# An antibody Fv against a PepSY domain

The binder covers a surface where a glutamine-rich helix lies beside a sheet and its connecting loops, mixing polar side chains with hydrophobic ones. This surface belongs to a PepSY domain-containing protein from Burkholderiales.

Target sequence: MLAMLLATTGLAALSLWPATSDAGDNDHELARQALRQGQVLPLRTVLDQVEQQYQGQVIKVEFDREDGRFVYEIRLLQNDGKVVKLEIDASNGSLISMKRKK

Starting antibody Fv: VH: QVQLVQSGAEVKKPGASVKVSCKASGYNFDLAAINWMRQAPGQGLEWMGWIFPFFDYPTYADKFQGRVTFTLDTSISTAYMELSRLRSDDTAVYYCARQVGIGGRFDYWGQGTLVTVSS VL: DVVMTQSPLSLPVTLGQPASISCRSSQSLQLSRRNSLLHWYLQKPGQSPQLLIYLASNRASGVPDRFSGSGSGTDFTLKISRVEAEDVGVYYCMQFLQPPYTFGQGTKLEIK

In silico complex, binder last:
Amino acid sequence: MLAMLLATTGLAALSLWPATSDAGDNDHELARQALRQGQVLPLRTVLDQVEQQYQGQVIKVEFDREDGRFVYEIRLLQNDGKVVKLEIDASNGSLISMKRKK
Amino acid sequence: QVQLVQSGAEVKKPGASVKVSCKASGYNFDLAAINWMRQAPGQGLEWMGWIFPFFDYPTYADKFQGRVTFTLDTSISTAYMELSRLRSDDTAVYYCARQVGIGGRFDYWGQGTLVTVSS
Amino acid sequence: DVVMTQSPLSLPVTLGQPASISCRSSQSLQLSRRNSLLHWYLQKPGQSPQLLIYLASNRASGVPDRFSGSGSGTDFTLKISRVEAEDVGVYYCMQFLQPPYTFGQGTKLEIK
């Protein structure tokens, strides 16, 4: 089942930025601004396409800003119980990395 | 720098099989699905399916299920499409294409492989 | 299957004039409020297809800004603001909402 963590996961992912003591609030507004301005693909779109293409169920999503770009970090649970971690450029949907986790 | 190079043209008789290769370079082969399309002479494009190297797991369009097989040789960054029990209406140019991330867009295509099926 | 219908199928255009190509899908391609799973390709004579527009309105890398895509739901348009000789070829829309992923019939753009 797709876990829609749009608001919560976005908030959690933004809290990972090592900015100022107010990073959590600024990160939430940055995510909202990016979505409003069309700078990133909507999370729902990304999750639907990930589950269609990558053979697994999404179990965790984080939204980060890395090296001047927005990134969706997505963990998929595969049928064999292994986890695959995806990093997707949030602006255009390109795959940045894909790794198996134990 | 990304390049997909396909094997050369083939002439086949009805009932035979054909195997087309698609050698990729300029990117990490594991990280992008390879899609296969075909285009009959004077006609439009038809999607046949895809295989994602990281998962080694093919998806076939229903029309081709049971006749097409996608395989990989990751040691040489090469994808293969094999179509069996060929008919004259399988005469087409066959293309491989790289899928960029999510959203299903194909940013690089092979040059095409003409397969002619005739008596 | 999602049926993609293009019009016109043949489009003669005078150099330097605008061109507009319509694509209609048999069901909505809208996945979210702003994103549709609809892409445009150009196949120049004797060449493989090349990506022009993705997700209805985003230009692919290296595509001139005279090309633009618009639309949502079931109705989509590709526009060329000023047609150049190098724009000759067949234009295809493609849906990626659900398999089998399908293309329109193609629109052949020719210079008058």

Every structure and every verdict on binding here comes from calculation, not from experiment. Residues are numbered sequentially along each chain. Each mutant is compared with the working design, the highest-ranked sequence up to that point.

## The CDR3 loops and their neighbors

Heavy-chain Ile102 rests against target Val46, Gln49 and Gly93, and its backbone hydrogen-bonds to that of Gly93. What does I102E do? Predicted affinity falls sharply, and isoleucine stays. The mutant cannot be placed reliably on the target, but a likely cost is burying a charge where a hydrocarbon side chain sat.

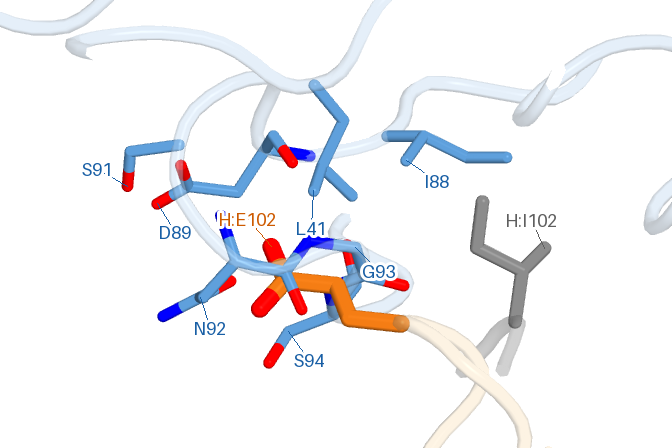
Heavy-chain I102E is overlaid on the working design's pose, with the old side chain gray, the new one orange, and target residues including Leu41, Ile88 and Gly93 blue. The close-ups each come from a single predicted structure, whose polar contacts are dashed; some don't hold up in repeat predictions, and the text doesn't count them.

Light-chain Gln98 only grazes target Gln52. Does Q98R matter? The mutant ranks higher and becomes the working design. The arginine has no lasting target contact. Elsewhere, heavy-chain Trp50 reaches target Gln52 and heavy-chain Ile102 reaches target Tyr54, while some hydrogen bonds disappear, so the benefit may be indirect.

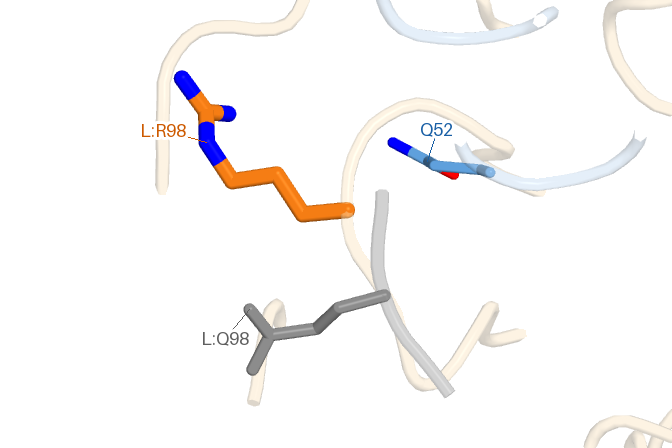
Light-chain Q98R is shown with target Gln52.

Heavy-chain Phe52 lies against target Tyr54 and Met98. How does the larger ring of F52W fare? It is disfavored by the calculation. Tryptophan keeps those partners and hydrogen-bonds to the backbone of target Gln53, but heavy-chain Ile102 loses touch with target Tyr54. The extra bulk may disturb neighboring packing.

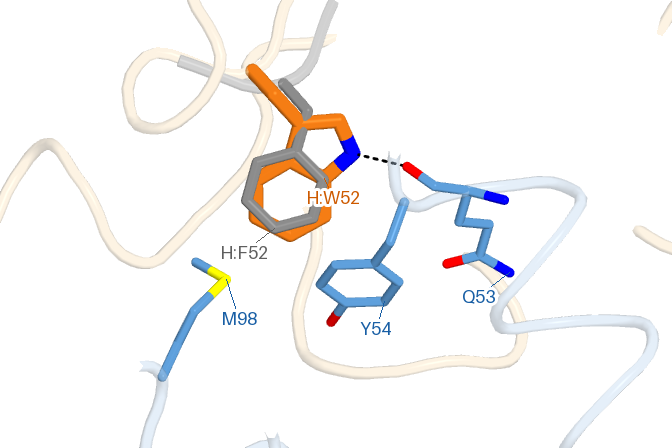
Heavy-chain F52W is shown with target Gln53, Tyr54 and Met98.

Heavy-chain Gly103 hydrogen-bonds to target Gln49 through its backbone. What if G103Y adds a side chain? Predicted binding is essentially unchanged, so glycine stays. Tyrosine touches target Leu41, Gln49, Asn92 and Gly93, and hydrogen-bonds to Thr45 and the Val46 backbone. Contacts lost elsewhere may offset these gains.

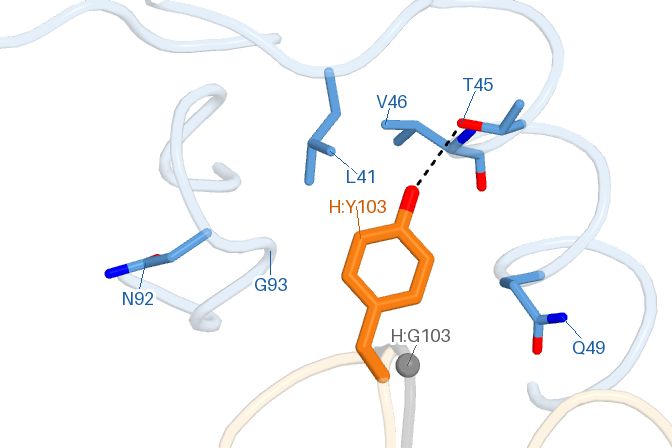
Heavy-chain G103Y is shown with target Leu41, Thr45, Val46, Gln49, Asn92 and Gly93.

## Heavy-chain contacts with helix, strand and loop

Heavy-chain Trp50 covers Gln52 and Gln53 on the target helix. What follows from W50Q? Predicted binding is reduced. The glutamine only brushes target Gln53, which suggests that a broad ring covers these polar side chains better than a small, flexible amide does.

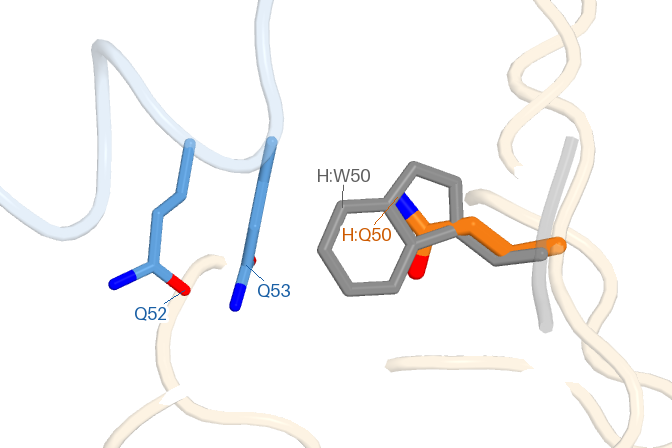
Heavy-chain W50Q is shown with target Gln52 and Gln53.

Heavy-chain Phe54 meets target Val84, Met98 and Arg100, with a backbone hydrogen bond to Arg100. How does F54I, which keeps the position hydrophobic, compare? It ranks far lower. Isoleucine retains the hydrogen bond and the contacts with target Met98 and Arg100, but misses Val84. The ring's reach and flat shape probably matter here.

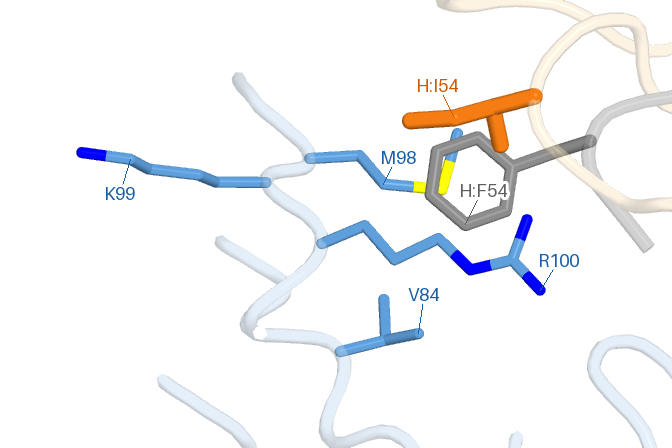
Heavy-chain F54I is shown with target Val84, Met98, Lys99 and Arg100.

Heavy-chain Arg105 leans on target Asn92 and hydrogen-bonds to Ser94. What should we expect of R105P? Predicted affinity falls steeply. Proline makes no persistent contact, and heavy-chain Gly103 loses its bond to target Gln49. Besides removing a polar side chain, proline may distort the loop by restricting its backbone.

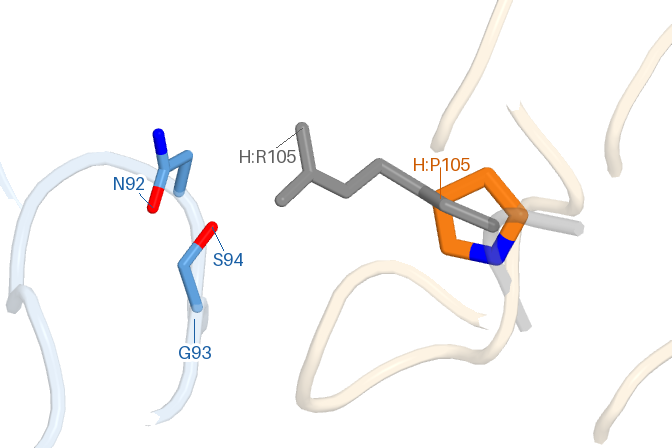
Heavy-chain R105P is shown with target Asn92, Gly93 and Ser94.

## The light chain along the helix

Light-chain Tyr101 hydrogen-bonds to target Gln52. Which way does Y101I go? This replacement is expected to hurt. Isoleucine does not engage the target, and heavy-chain Ile102 and Gly103 lose contacts with target Val50 and Gln49, respectively. The tyrosine may therefore also support the neighboring heavy-chain loop.

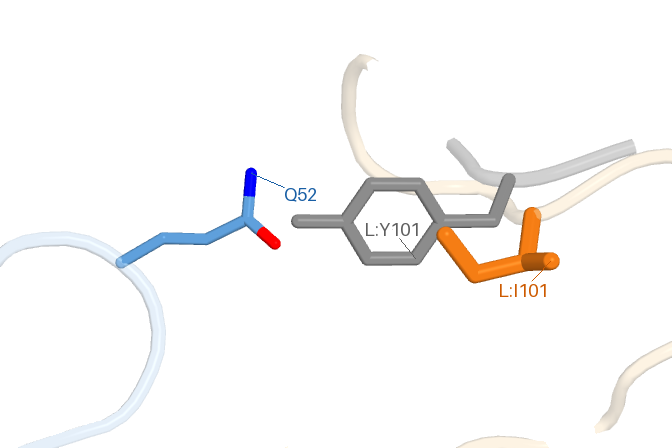
Light-chain Y101I is shown with target Gln52.

Light-chain Leu31 touches target Pro42 and Thr45. What happens when L31V shortens it? Predicted affinity rises, and the replacement joins the working design. Valine keeps only the Thr45 contact, while heavy-chain Arg105 regains a hydrogen bond to the backbone of target Asn92. That bond also appears in lower-ranked mutants, so the contacts do not readily explain the gain.

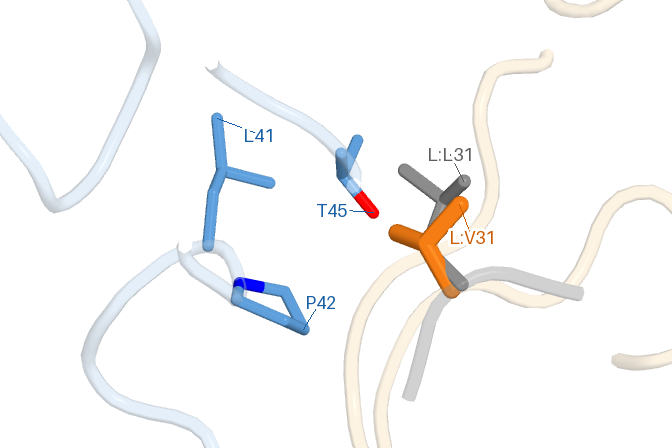
Light-chain L31V is shown with target Leu41, Pro42 and Thr45.

## CDR-H2 beyond the helix

Heavy-chain Phe55 sits against target Tyr54, Gln55 and Met98. How is the more polar ring of F55H received? The mutant ranks lower. Histidine keeps Tyr54 and Gln55 and hydrogen-bonds to the backbone of target Gln53, but gives up Met98. Hydrophobic contact with the methionine seems worth more than the added bond.

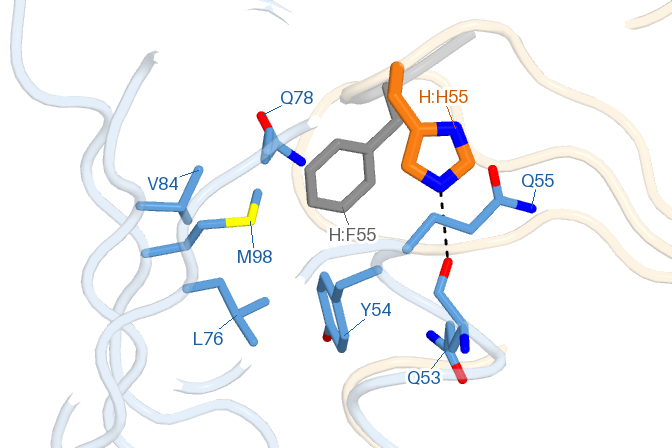
Heavy-chain F55H is shown with target residues including Gln53, Tyr54, Gln55 and Met98.

Nearby, heavy-chain Tyr57 rests on target Gln55. What does Y57T change? The ranking hardly moves, and tyrosine stays. Threonine still touches Gln55 and adds a hydrogen bond to it, perhaps making up for the missing ring.

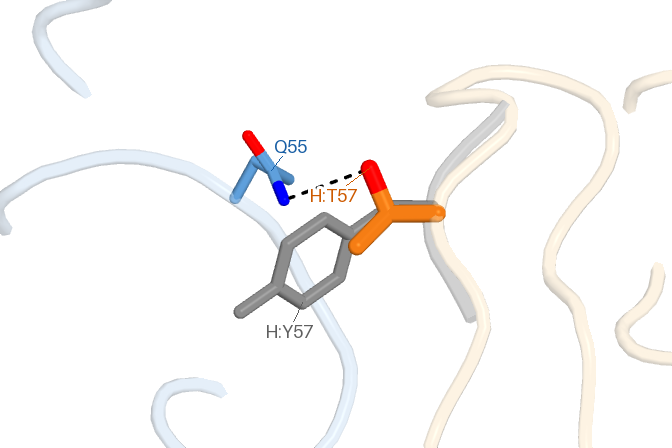
Heavy-chain Y57T is shown with target Gln55.

And if Y57S puts a still smaller side chain at that heavy-chain contact with target Gln55? Predicted binding is again about the same, and the replacement is not kept. Serine also touches and hydrogen-bonds to Gln55, so size appears to matter little here.

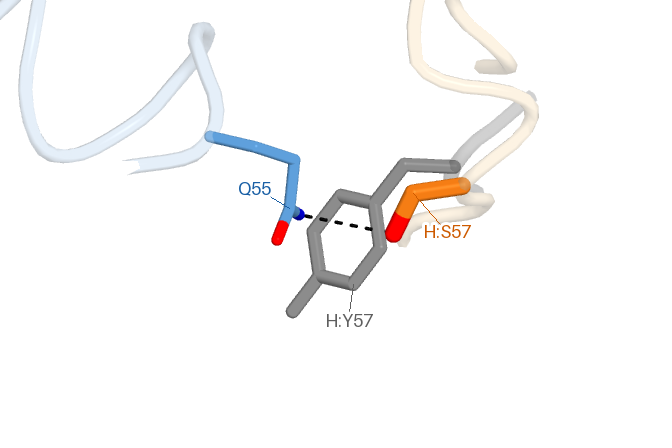
Heavy-chain Y57S is shown with target Gln55.

## CDR-L3 and the rim

Light-chain Phe96 contacts target Gln49 through a backbone hydrogen bond. What comes of removing its ring with F96A? Predicted binding is improved, and alanine enters the working design. The backbone bond survives, light-chain Leu97 gains its own to target Gln49, and light-chain Arg33 engages target Gln37, although light-chain Tyr101 loses its bond to target Gln52. A smaller side chain may let the light-chain loops settle more comfortably.

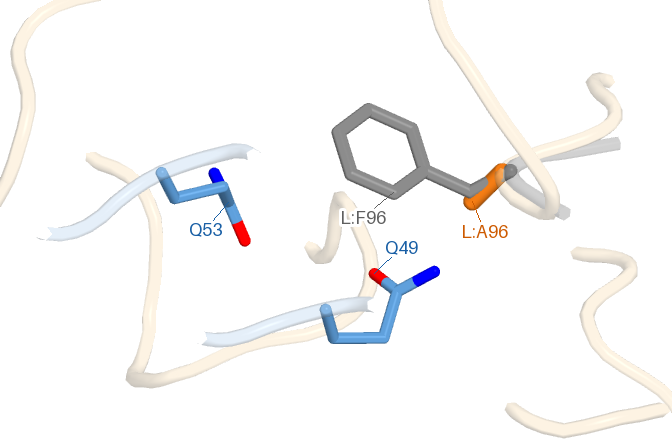
Light-chain F96A is shown with target Gln49 and Gln53.

Heavy-chain Tyr57 still rests on target Gln55. Does Y57T behave differently in this new background? It again ranks about level and is set aside. This time threonine only skims Gln55, which suggests that the contact contributes little.

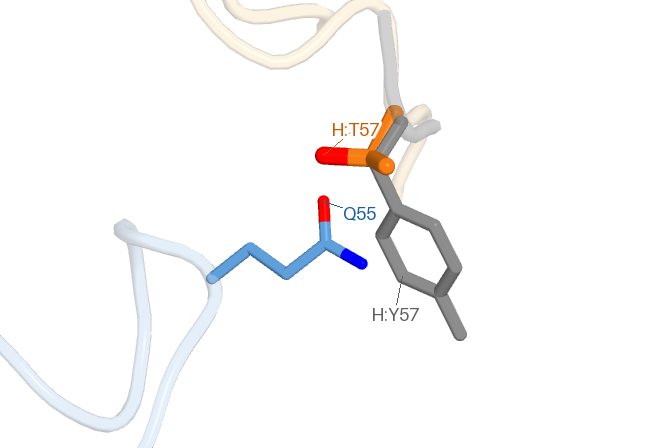
Heavy-chain Y57T is shown beside target Gln55.

Light-chain Leu55 touches target Leu41 and Asn92. How does the polar replacement L55Q fare? Predicted affinity holds steady, and leucine stays. Glutamine swaps those contacts for a hydrogen bond to the backbone of target Ser91, apparently an even trade.

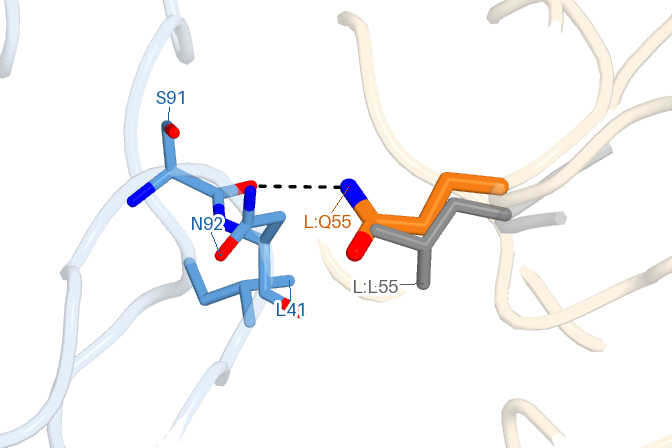
Light-chain L55Q is shown with target Leu41, Ser91 and Asn92.

Heavy-chain Asp30 just reaches target Met98. What does the extra length of D30E bring? The calculation shows no real preference, so aspartate remains. Glutamate has only glancing contact with target Met98 and Arg100, and is probably too loosely placed for a useful salt bridge.

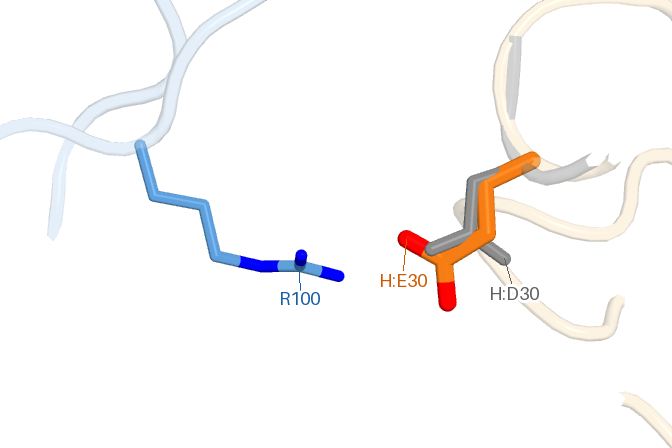
Heavy-chain D30E is shown with target Arg100.

What if Y57M replaces heavy-chain Tyr57, the ring against target Gln55, with a flexible nonpolar chain? Predicted binding is effectively unchanged, and tyrosine is retained. Methionine touches Gln55 too. Taken with threonine and serine, it points to a tolerant position.

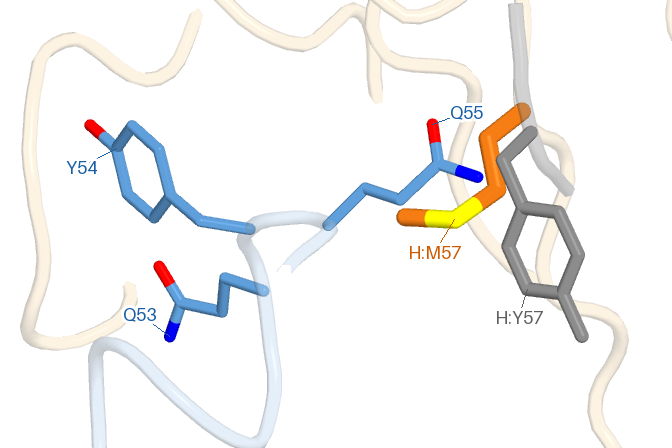
Heavy-chain Y57M is shown with target Gln53, Tyr54 and Gln55.

Light-chain Arg34 hydrogen-bonds to the backbone of target Gln37 and touches Gly38. Where does R34A rank? It comes out about even and is not carried forward. Alanine keeps only the Gly38 contact, and light-chain Arg33 also lets go of target Gln37. These peripheral bonds may be little better than bonds to water.

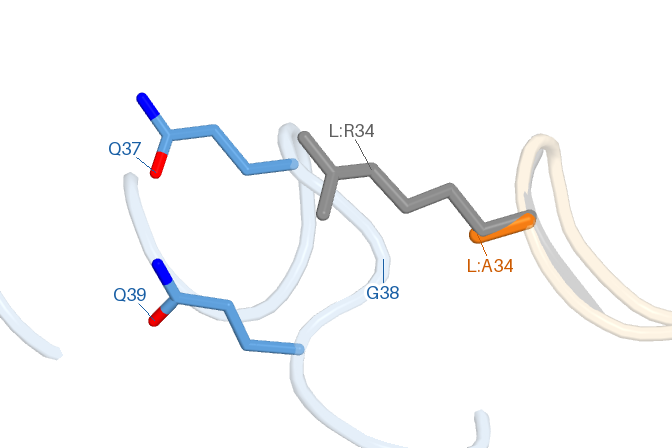
Light-chain R34A is shown with target Gln37, Gly38 and Gln39.

## The whole interface

The best design carries light-chain L31V + F96A + Q98R, with the heavy chain unchanged, and ranks far higher than the start.

Final sequence: VH: QVQLVQSGAEVKKPGASVKVSCKASGYNFDLAAINWMRQAPGQGLEWMGWIFPFFDYPTYADKFQGRVTFTLDTSISTAYMELSRLRSDDTAVYYCARQVGIGGRFDYWGQGTLVTVSS VL: DVVMTQSPLSLPVTLGQPASISCRSSQSLQVSRRNSLLHWYLQKPGQSPQLLIYLASNRASGVPDRFSGSGSGTDFTLKISRVEAEDVGVYYCMQALRPPYTFGQGTKLEIK

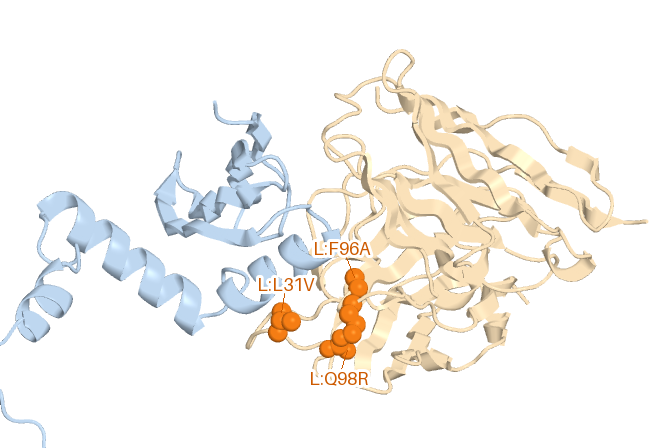
The final complex is shown with the target pale blue, the binder pale orange, and side chains that differ from the start as orange spheres.

What, then, does this target want from a binder? The predictions favor an aromatic CDR-H2, with heavy-chain Trp50 over target Gln52 and Gln53, and heavy-chain Phe52, Phe54 and Phe55 gathered around target Met98, reaching Tyr54 and Val84 between them. In CDR-H3, they favor hydrophobic heavy-chain Ile102 between the target helix and Gly93, and heavy-chain Arg105 beside target Asn92 and Ser94.

In the light chain, they favor small side chains at positions 31 and 96, arginine at 98 and tyrosine at 101. Heavy-chain positions 30, 57 and 103 and light-chain positions 34 and 55 tolerate the replacements tried.

The calculation disfavors a negative charge at heavy-chain 102, proline at heavy-chain 105, and changes to the size or polarity of the rings at heavy-chain 50, 52, 54 and 55. Among those rings, an added hydrogen bond is not expected to repay a poorer hydrophobic fit.